User: An arginine stands out among the mostly nonpolar residues at this site on a bacterial UPF0033 domain-containing protein. What makes an antibody Fv suit it?

Target: MTTEVKIDKVLDVKGLVCPRPMVMTMNTLKTMEKGQVLHIMANDSSTKHSIPALCERSGYKLVEMKDESGSISFVIQK

Starting Fv: VH: EVQLVQSGPELKKPGASVKVSCKASGYTFTSYAMNWVRQAPGQGLEWMGWIIVLSGKTTYADDFKGRFVFSLDTSVSTAYLQISSLKAEDTAVYYCERESRLSNWGQGTLVTVSS VL: DIQVTQSPSSLSASVGDRVTITCITSTDLVAFRNWYQQKPGKVPKLLISGATTLQPGVPSRFSGSGSGTDFTLTISSLQPEDVATYYCLQFYNTPSTFGQGTKVEIK

This is the structural model for those sequences.
């Protein structure tokens, strides 16, 4: 993590494929308070579309998305 | 072609143990979780839990915490279900199922527990 | 845990009839449930993913619909090869949960 954003919760969904990473992201964010920050670790390529789409649909802020050779990370503020 | 080939039927006595194998082929084994599903004779499907192959992390449904253990041998692309201290009510068909949008099932393994 | 209740538990219908199976959950699952078919003596098979998406090779007479807590599997014109037990699975939460199944028979 190269940003100075405080991470409130971590979700590791590596080794899972569509639709589990998106569903688990949605459920995790529902349990969080407004303004809290979720760090997600994934490796299914579909997450590069599904997680940003979830953020747009739900009004969450996608602070960062990085893809480093199939290791995909997201930072989302609720 | 994705295939999940399970080990053959088992006849066991109460108190024994059994290990069911599920050999995967036709896909990258570490990219998917493996589900285990039980079906007792004449009954419905029960989700037992899963193992995330990449990490080895397991999740068990409440009724399957204890005597049921999922494990892996990634060198041979095989998932295992071990049941210890077998009881008559463990008699069932046990399925492995790849956690994916296409949902691939093994052929099932009948475990019979009788005195 | 999320409770999944299917209705009816069994039904008998004639070839050509419209058949409806309902999956009711204790919590709004959005669209995160699957429908499975298990023909007698066979392994289960995924028919519909995410409440509405037909799997490849599944006949168009099968459809899924609904929202919130009430979802429906419909067979628009029942065929002899549709004799099976049908299961709803929720995958909104882990652990996942199957409904108890609905057995479909021909009169």
């Amino acid at each position: 993590m190269t940003t100075e954003v405080k991470i409130d919760k971590v979700l590791d969904v590596k080794g899972l494929v569509c639709p589990r990473p998106m569903v688990m992201t949605m459920n995790t964010l529902k349990t969080m308070e407004k303004g809290q920050v979720l760090h997600i670790m994934a490796n299914d390529s579909s997450t590069k579309h599904s997680i940003p789409a979830l953020c747009e649909r739900s009004g969450y802020k996608l602070v960062e998305m990085k893809d480093e050779s199939g290791s995909i990370s997201f930072v989302i503020q609720k | 072609e994705v295939q999940l080939v399970q080990s053959g039927p088992e006849l066991k006595k109460p108190g024994a143990s059994v290990k069911v194998s599920c050999k995967a082929s036709g896909y990258t084994f570490t990219s998917y979780a493996m589900n285990w599903v039980r079906q007792a004779p004449g009954q419905g499907l029960e989700w037992m839990g899963w193992i995330i192959v990449l990490s080895g992390k397991t999740t068990y449904a409440d009724d399957f915490k204890g005597r049921f253990v999922f494990s892996l041998d990634t060198s041979v692309s095989t998932a295992y279900l071990q049941i210890s201290s077998l009881k008559a009510e463990d008699t069932a068909v046990y399925y492995c199922e790849r956690e994916s949008r296409l949902s691939n099932w093994g052929q099932g393994t009948l475990v019979t527990v009788s005195s | 845990d999320i409770q999944v209740t299917q209705s009816p538990s069994s039904l008998s219908a004639s070839v050509g009839d419209r058949v409806t199976i309902t999956c009711i959950t204790s919590t709004d699952l959005v669209a995160f449930r699957n429908w499975y078919q298990q023909k007698p003596g066979k392994v289960p098979k995924l028919l519909i993913s995410g409440a509405t998406t037909l799997q490849p090779g599944v006949p168009s007479r099968f459809s899924g619909s609904g929202s919130g807590t009430d979802f429906t599997l419909t067979i628009s014109s029942l065929q002899p090869e549709d004799v099976a037990t049908y299961y709803c699975l929720q995958f909104y939460n882990t652990p996942s949960t199957f409904g108890q199944g609905t057995k479909v028979e021909i009169k």

Reply: That arginine is R20, numbering sequentially along each chain. It sits in a helix with M22, V23, M26, N27 and K30, following a loop from K14 to P19. The starting heavy chain covers the loop, the light chain faces the helix, and both reach R20. All structures and outcomes here come from computational prediction, judged at the interface, rather than measurement.

User: The first round combines heavy-chain S100→T with light-chain F32→L, F91→Y and T94→V. What happens?

Reply: S100 grazes target V17 and T94 grazes R20. F32 lies against M22, V23 and M26, while F91 covers P19 and V23 and hydrogen-bonds to R20 through the backbone. The variant scores below the start, which remains the baseline. L32 keeps only V23, Y91 loses V23, and heavy-chain R101 leaves target C18. Thinner nonpolar coverage may be responsible.

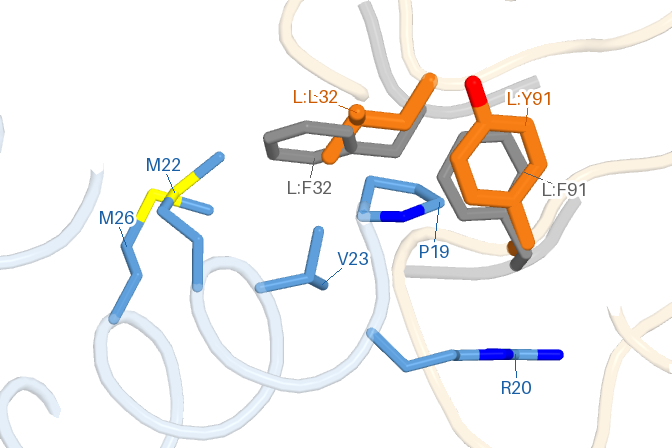
Light-chain F91→Y and F32→L near target P19, R20, M22, V23 and M26, with old side chains gray, new ones orange and target residues blue. These views use one predicted model apiece and draw its polar contacts as dashes; some don't hold up in repeat predictions, and the text doesn't count them.

User: What about light-chain F91→L and S96→R?

Reply: F91 covers target P19 and V23, and S96 hydrogen-bonds to R20, both from CDR-L3. Predicted affinity decreases sharply. No reliable pose emerges, though an arginine facing R20 plausibly repels it.

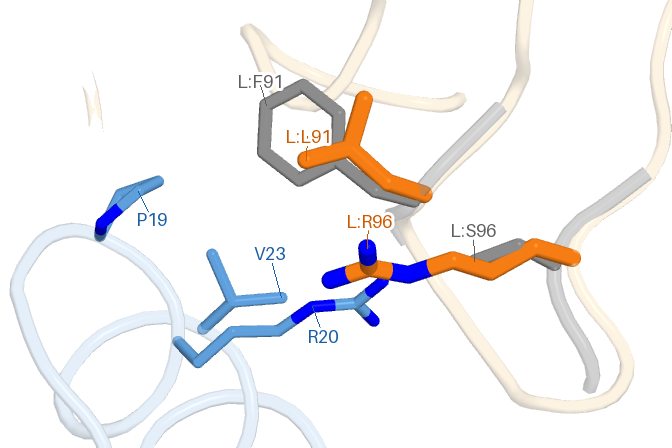
Light-chain F91→L and S96→R, overlaid on the earlier pose by target P19, R20 and V23.

User: And heavy-chain S100→T with light-chain Y92→F?

Reply: S100 skims target V17; Y92 rests on N27 and hydrogen-bonds to it and K30. This pair is inferior by the score. F92 keeps the packing and backbone bond at N27 but loses the side-chain bonds. Heavy-chain R101 again leaves C18, so the shared threonine may disturb CDR-H3.

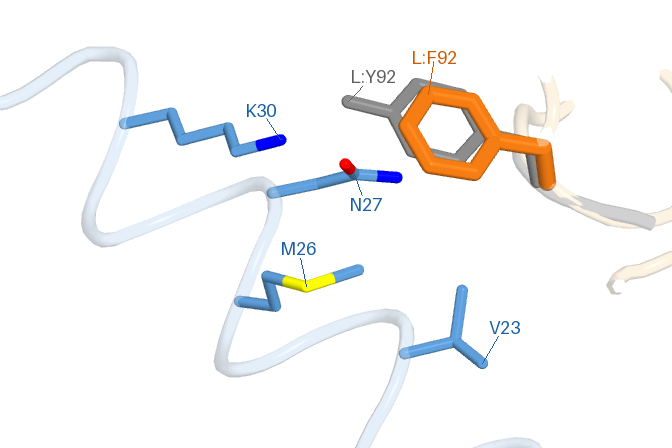
Light-chain Y92→F beside target V23, M26, N27 and K30.

User: Suppose light-chain Y92→F comes with light-chain S96→D.

Reply: Y92 bonds to target N27 and K30, and S96 to R20. Predicted affinity increases, making this the baseline. F92 lies against N27 and K30, while D96 forms a salt bridge with R20. That charge pairing is the likeliest benefit, although neither replacement is tested alone.

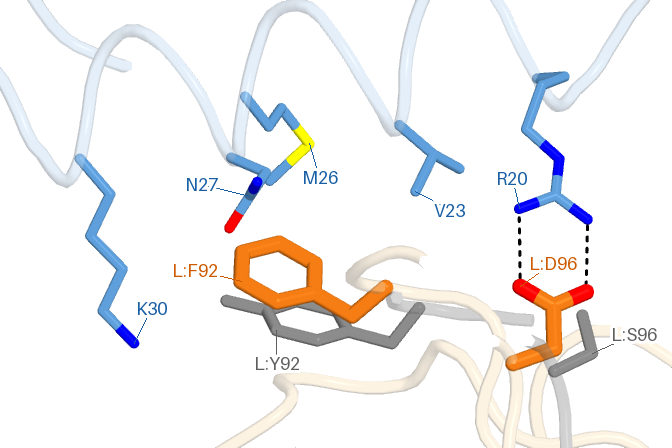
Light-chain Y92→F and S96→D with target R20, V23, M26, N27 and K30.

User: How do heavy-chain I52→V and S100→E fare?

Reply: I52, in CDR-H2, covers target G15 and L16; S100 brushes V17 and C18. The result scores far below the baseline. The shorter V52 no longer reaches L16, and E100 gains no charged partner, so both may contribute.

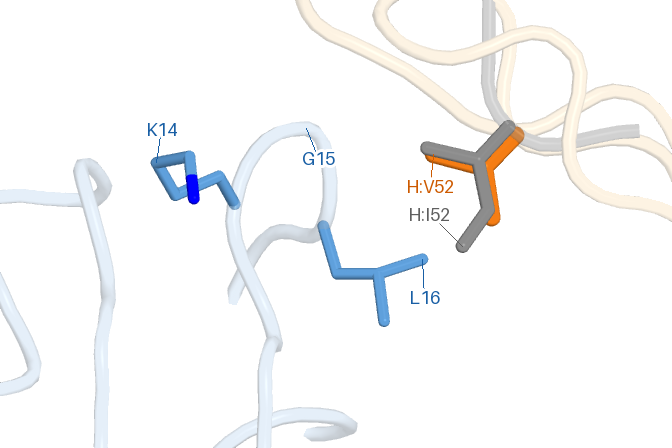
Heavy-chain I52→V against target K14, G15 and L16.

User: Next, heavy-chain S31→F and light-chain D96→L?

Reply: S31 lightly touches the target loop from G15 to V17, and D96 pairs with R20. The variant is greatly inferior by the score. Its placement is uncertain, but leucine cannot keep the salt bridge, and phenylalanine might crowd the loop.

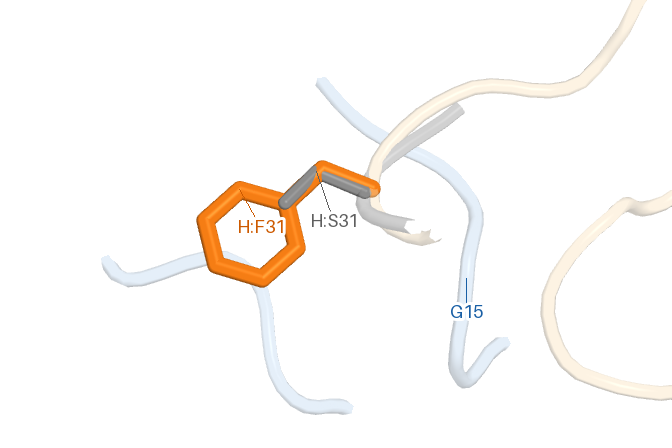
Heavy-chain S31→F near target G15.

User: What of heavy-chain A33→G and S100→N, plus light-chain F91→L and F92→H?

Reply: A33 and S100 skim the target loop, F91 covers P19 and V23 with a backbone bond to R20, and F92 meets N27 and K30. Predicted affinity decreases steeply. With four replacements and no dependable pose, the cause stays unclear.

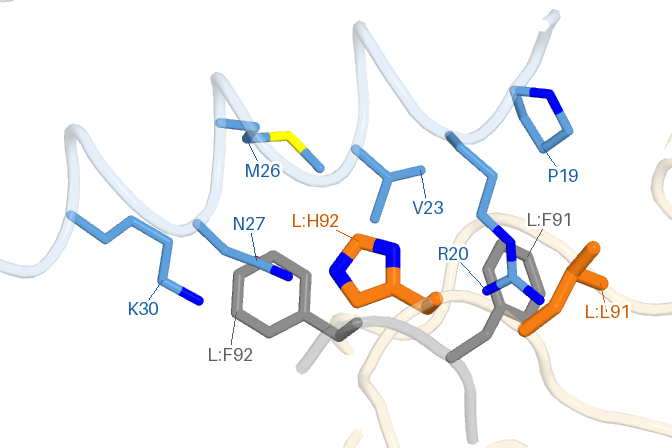
Light-chain F91→L and F92→H by target P19, R20, V23, M26, N27 and K30.

User: And heavy-chain E99→D with light-chain N93→D?

Reply: E99, in CDR-H3, forms a salt bridge with target R20, while N93 hydrogen-bonds to N27. This round scores above the baseline and replaces it. D99 keeps the bridge and also packs against R20, perhaps because the shorter acid fits more snugly. D93 only grazes N27, and light-chain F92 gains a backbone bond there. Light-chain F91 loses its R20 bond and V23 contact, so the contacts explain the gain only partly.

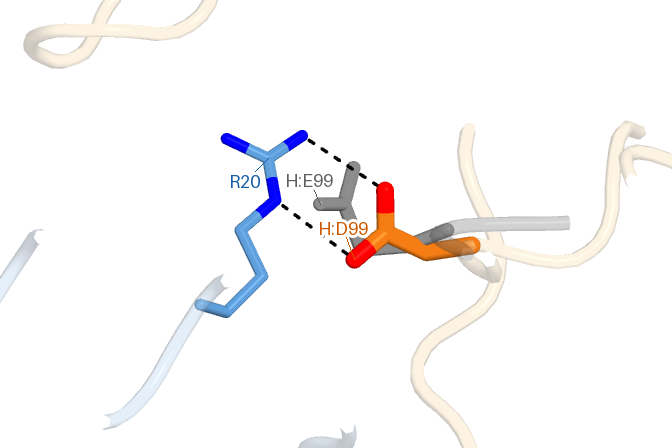
Heavy-chain E99→D beside target R20.

User: What follows from heavy-chain L54→V and light-chain D96→F?

Reply: L54 rests on target K14 and G15, and D96 bridges to R20. The pair falls far below the baseline in score. V54 keeps both contacts, whereas F96 lies against R20 without balancing its charge. The missing bridge probably matters most, though several heavy-chain contacts also change.

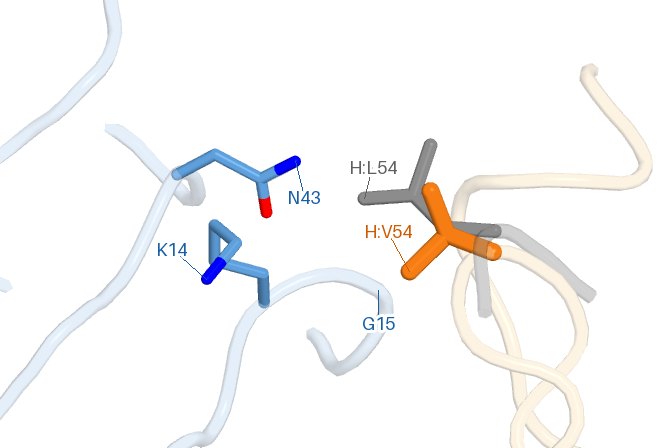
Heavy-chain L54→V near target K14, G15 and N43.

User: How about glutamines, light-chain F91→Q and D96→Q?

Reply: F91 now covers just target P19, and D96 pairs with R20. There is a large decrease in predicted affinity. Both new residues hydrogen-bond to R20, Q91 through the backbone, but neutral bonds seem a poor exchange for a salt bridge and proline packing.

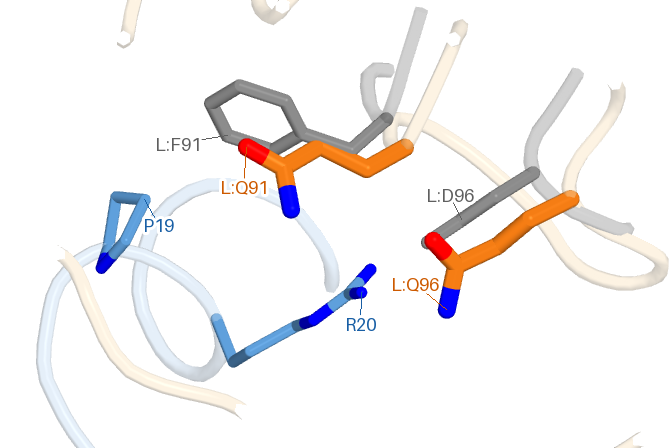
Light-chain F91→Q and D96→Q with target P19 and R20.

User: Then heavy-chain Y32→H and R101→I?

Reply: Y32, in CDR-H1, leans on target V17, and R101 on C18. By the score, this is much inferior. No trustworthy pose results; weaker coverage of the loop is only a guess.

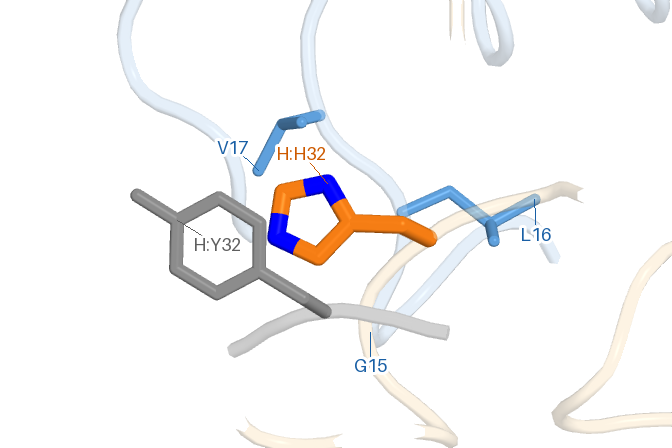
Heavy-chain Y32→H alongside target G15, L16 and V17.

User: What about heavy-chain A33→V and light-chain F91→D?

Reply: A33 shares a backbone-to-backbone hydrogen bond with target G15, and F91 covers P19. The variant scores far below the baseline. The prediction settles on no clear pose, but valine could crowd that close approach, and aspartate poorly suits a proline ring.

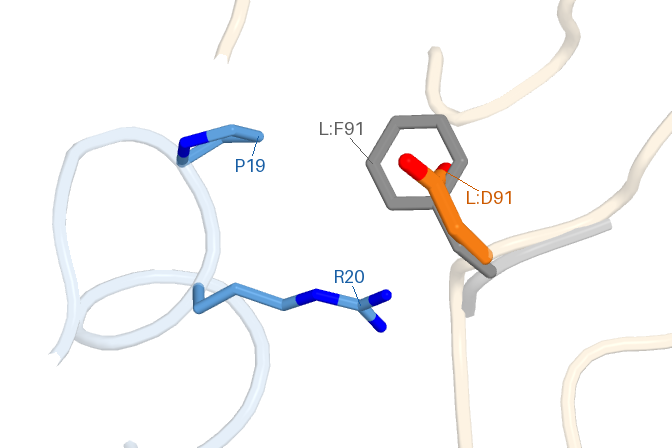
Light-chain F91→D, superposed on the earlier pose near target P19 and R20.

User: And heavy-chain W50→E with I52→F?

Reply: W50 spans target L16 and R20, next to I52 on G15 and L16. Predicted affinity decreases greatly. E50 bridges to R20 and F52 meets L16 and R20, but the pose shifts, costing heavy-chain contacts with K14, G15 and V17. Another acid apparently cannot compensate for the disrupted loop fit.

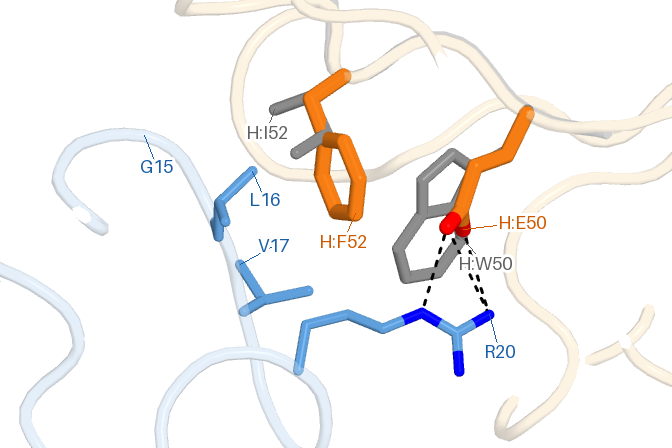
Heavy-chain W50→E and I52→F by target G15, L16, V17 and R20, with the old binder laid onto the new pose.

User: How does heavy-chain S55→N do with light-chain V30→L, T52→S and F91→I?

Reply: Only F91 has a steady contact, with target P19. The combination is superior by the score and becomes the baseline. I91 packs on P19 and R20 and restores the backbone bond to R20, while the longer L30 reaches M26. N55 grazes D12, and S52 makes no lasting contact. Added nonpolar packing probably helps, but no single replacement can take the credit.

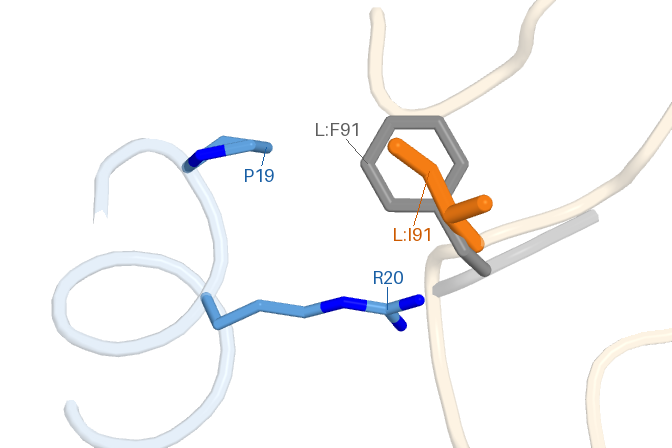
Light-chain F91→I against target P19 and R20.

User: What happens with light-chain I91→T and D96→G?

Reply: I91 covers target P19 and R20, and D96 pairs with R20. This scores far below the baseline. T91 merely brushes R20 and G96 has no steady partner. Neighbors gain contacts, evidently too little to offset the lost packing and charge pairing.

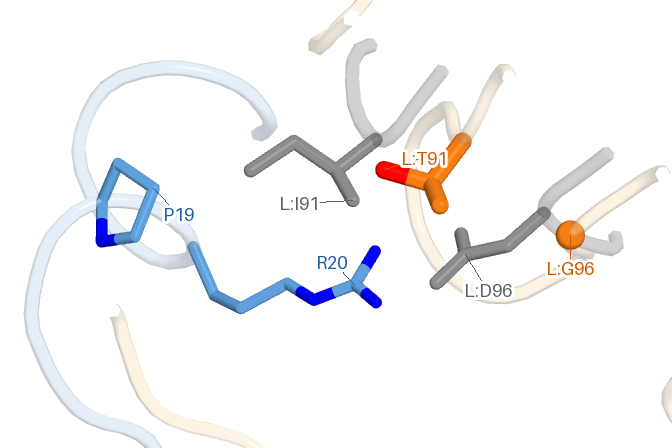
Light-chain I91→T and D96→G near target P19 and R20.

User: And heavy-chain W50→Y and L54→D, with light-chain F92→M and D93→K?

Reply: W50 covers target L16 and R20, and L54 covers K14 and G15. F92 spans V23, M26 and N27, which D93 grazes. Predicted affinity decreases markedly. Without a credible pose, contacts cannot explain why, though three packing residues change at once.

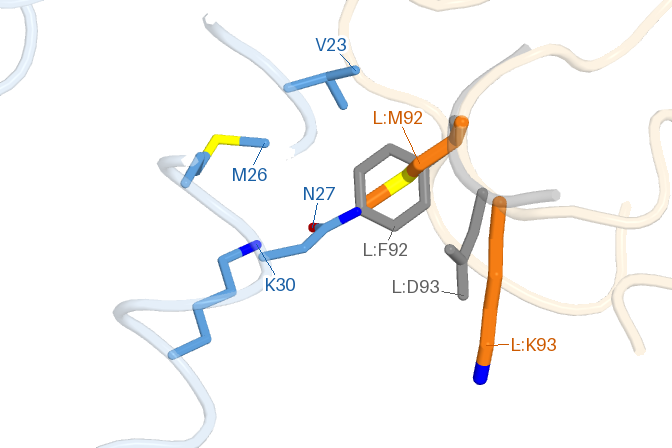
Light-chain F92→M and D93→K, overlaid on the earlier pose by target V23, M26, N27 and K30.

User: Which design comes out best?

Reply: The one carrying heavy-chain S55→N and E99→D with light-chain V30→L, T52→S, F91→I, Y92→F, N93→D and S96→D. It scores far above the start, and its interface is confidently predicted.

Final Fv: VH: EVQLVQSGPELKKPGASVKVSCKASGYTFTSYAMNWVRQAPGQGLEWMGWIIVLNGKTTYADDFKGRFVFSLDTSVSTAYLQISSLKAEDTAVYYCERDSRLSNWGQGTLVTVSS VL: DIQVTQSPSSLSASVGDRVTITCITSTDLLAFRNWYQQKPGKVPKLLISGASTLQPGVPSRFSGSGSGTDFTLTISSLQPEDVATYYCLQIFDTPDTFGQGTKVEIK

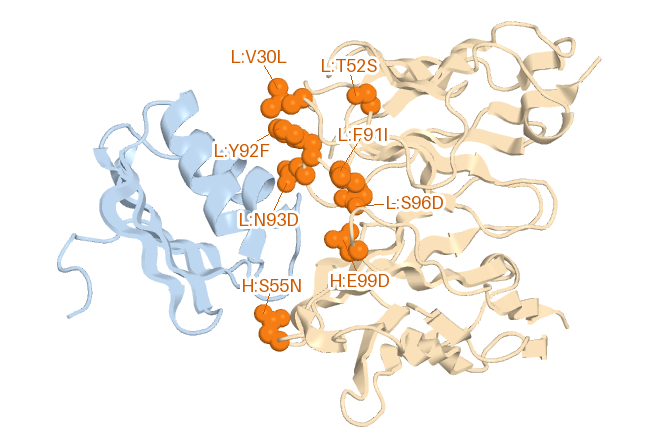
The final complex, with the target pale blue, the binder pale orange and side chains differing from the start as orange spheres.

User: So what does this target want?

Reply: The predictions favor two aspartates at target R20, heavy-chain D99 and light-chain D96, with heavy-chain W50 and light-chain I91 packing alongside. On the loop, they favor keeping heavy-chain Y32 on V17, small A33 at G15, nonpolar I52 and L54 across K14 to L16, and R101 on C18 and P19. The helix suits hydrophobic light-chain side chains: L30 on M26, F32 on P19, M22 and V23, and F92 on V23, M26 and N27.

They argue against losing the acid at light-chain 96, placing polar residues at light-chain 91, or disturbing heavy-chain W50, I52 and S100. Since replacements always come in groups, each individual preference remains an inference.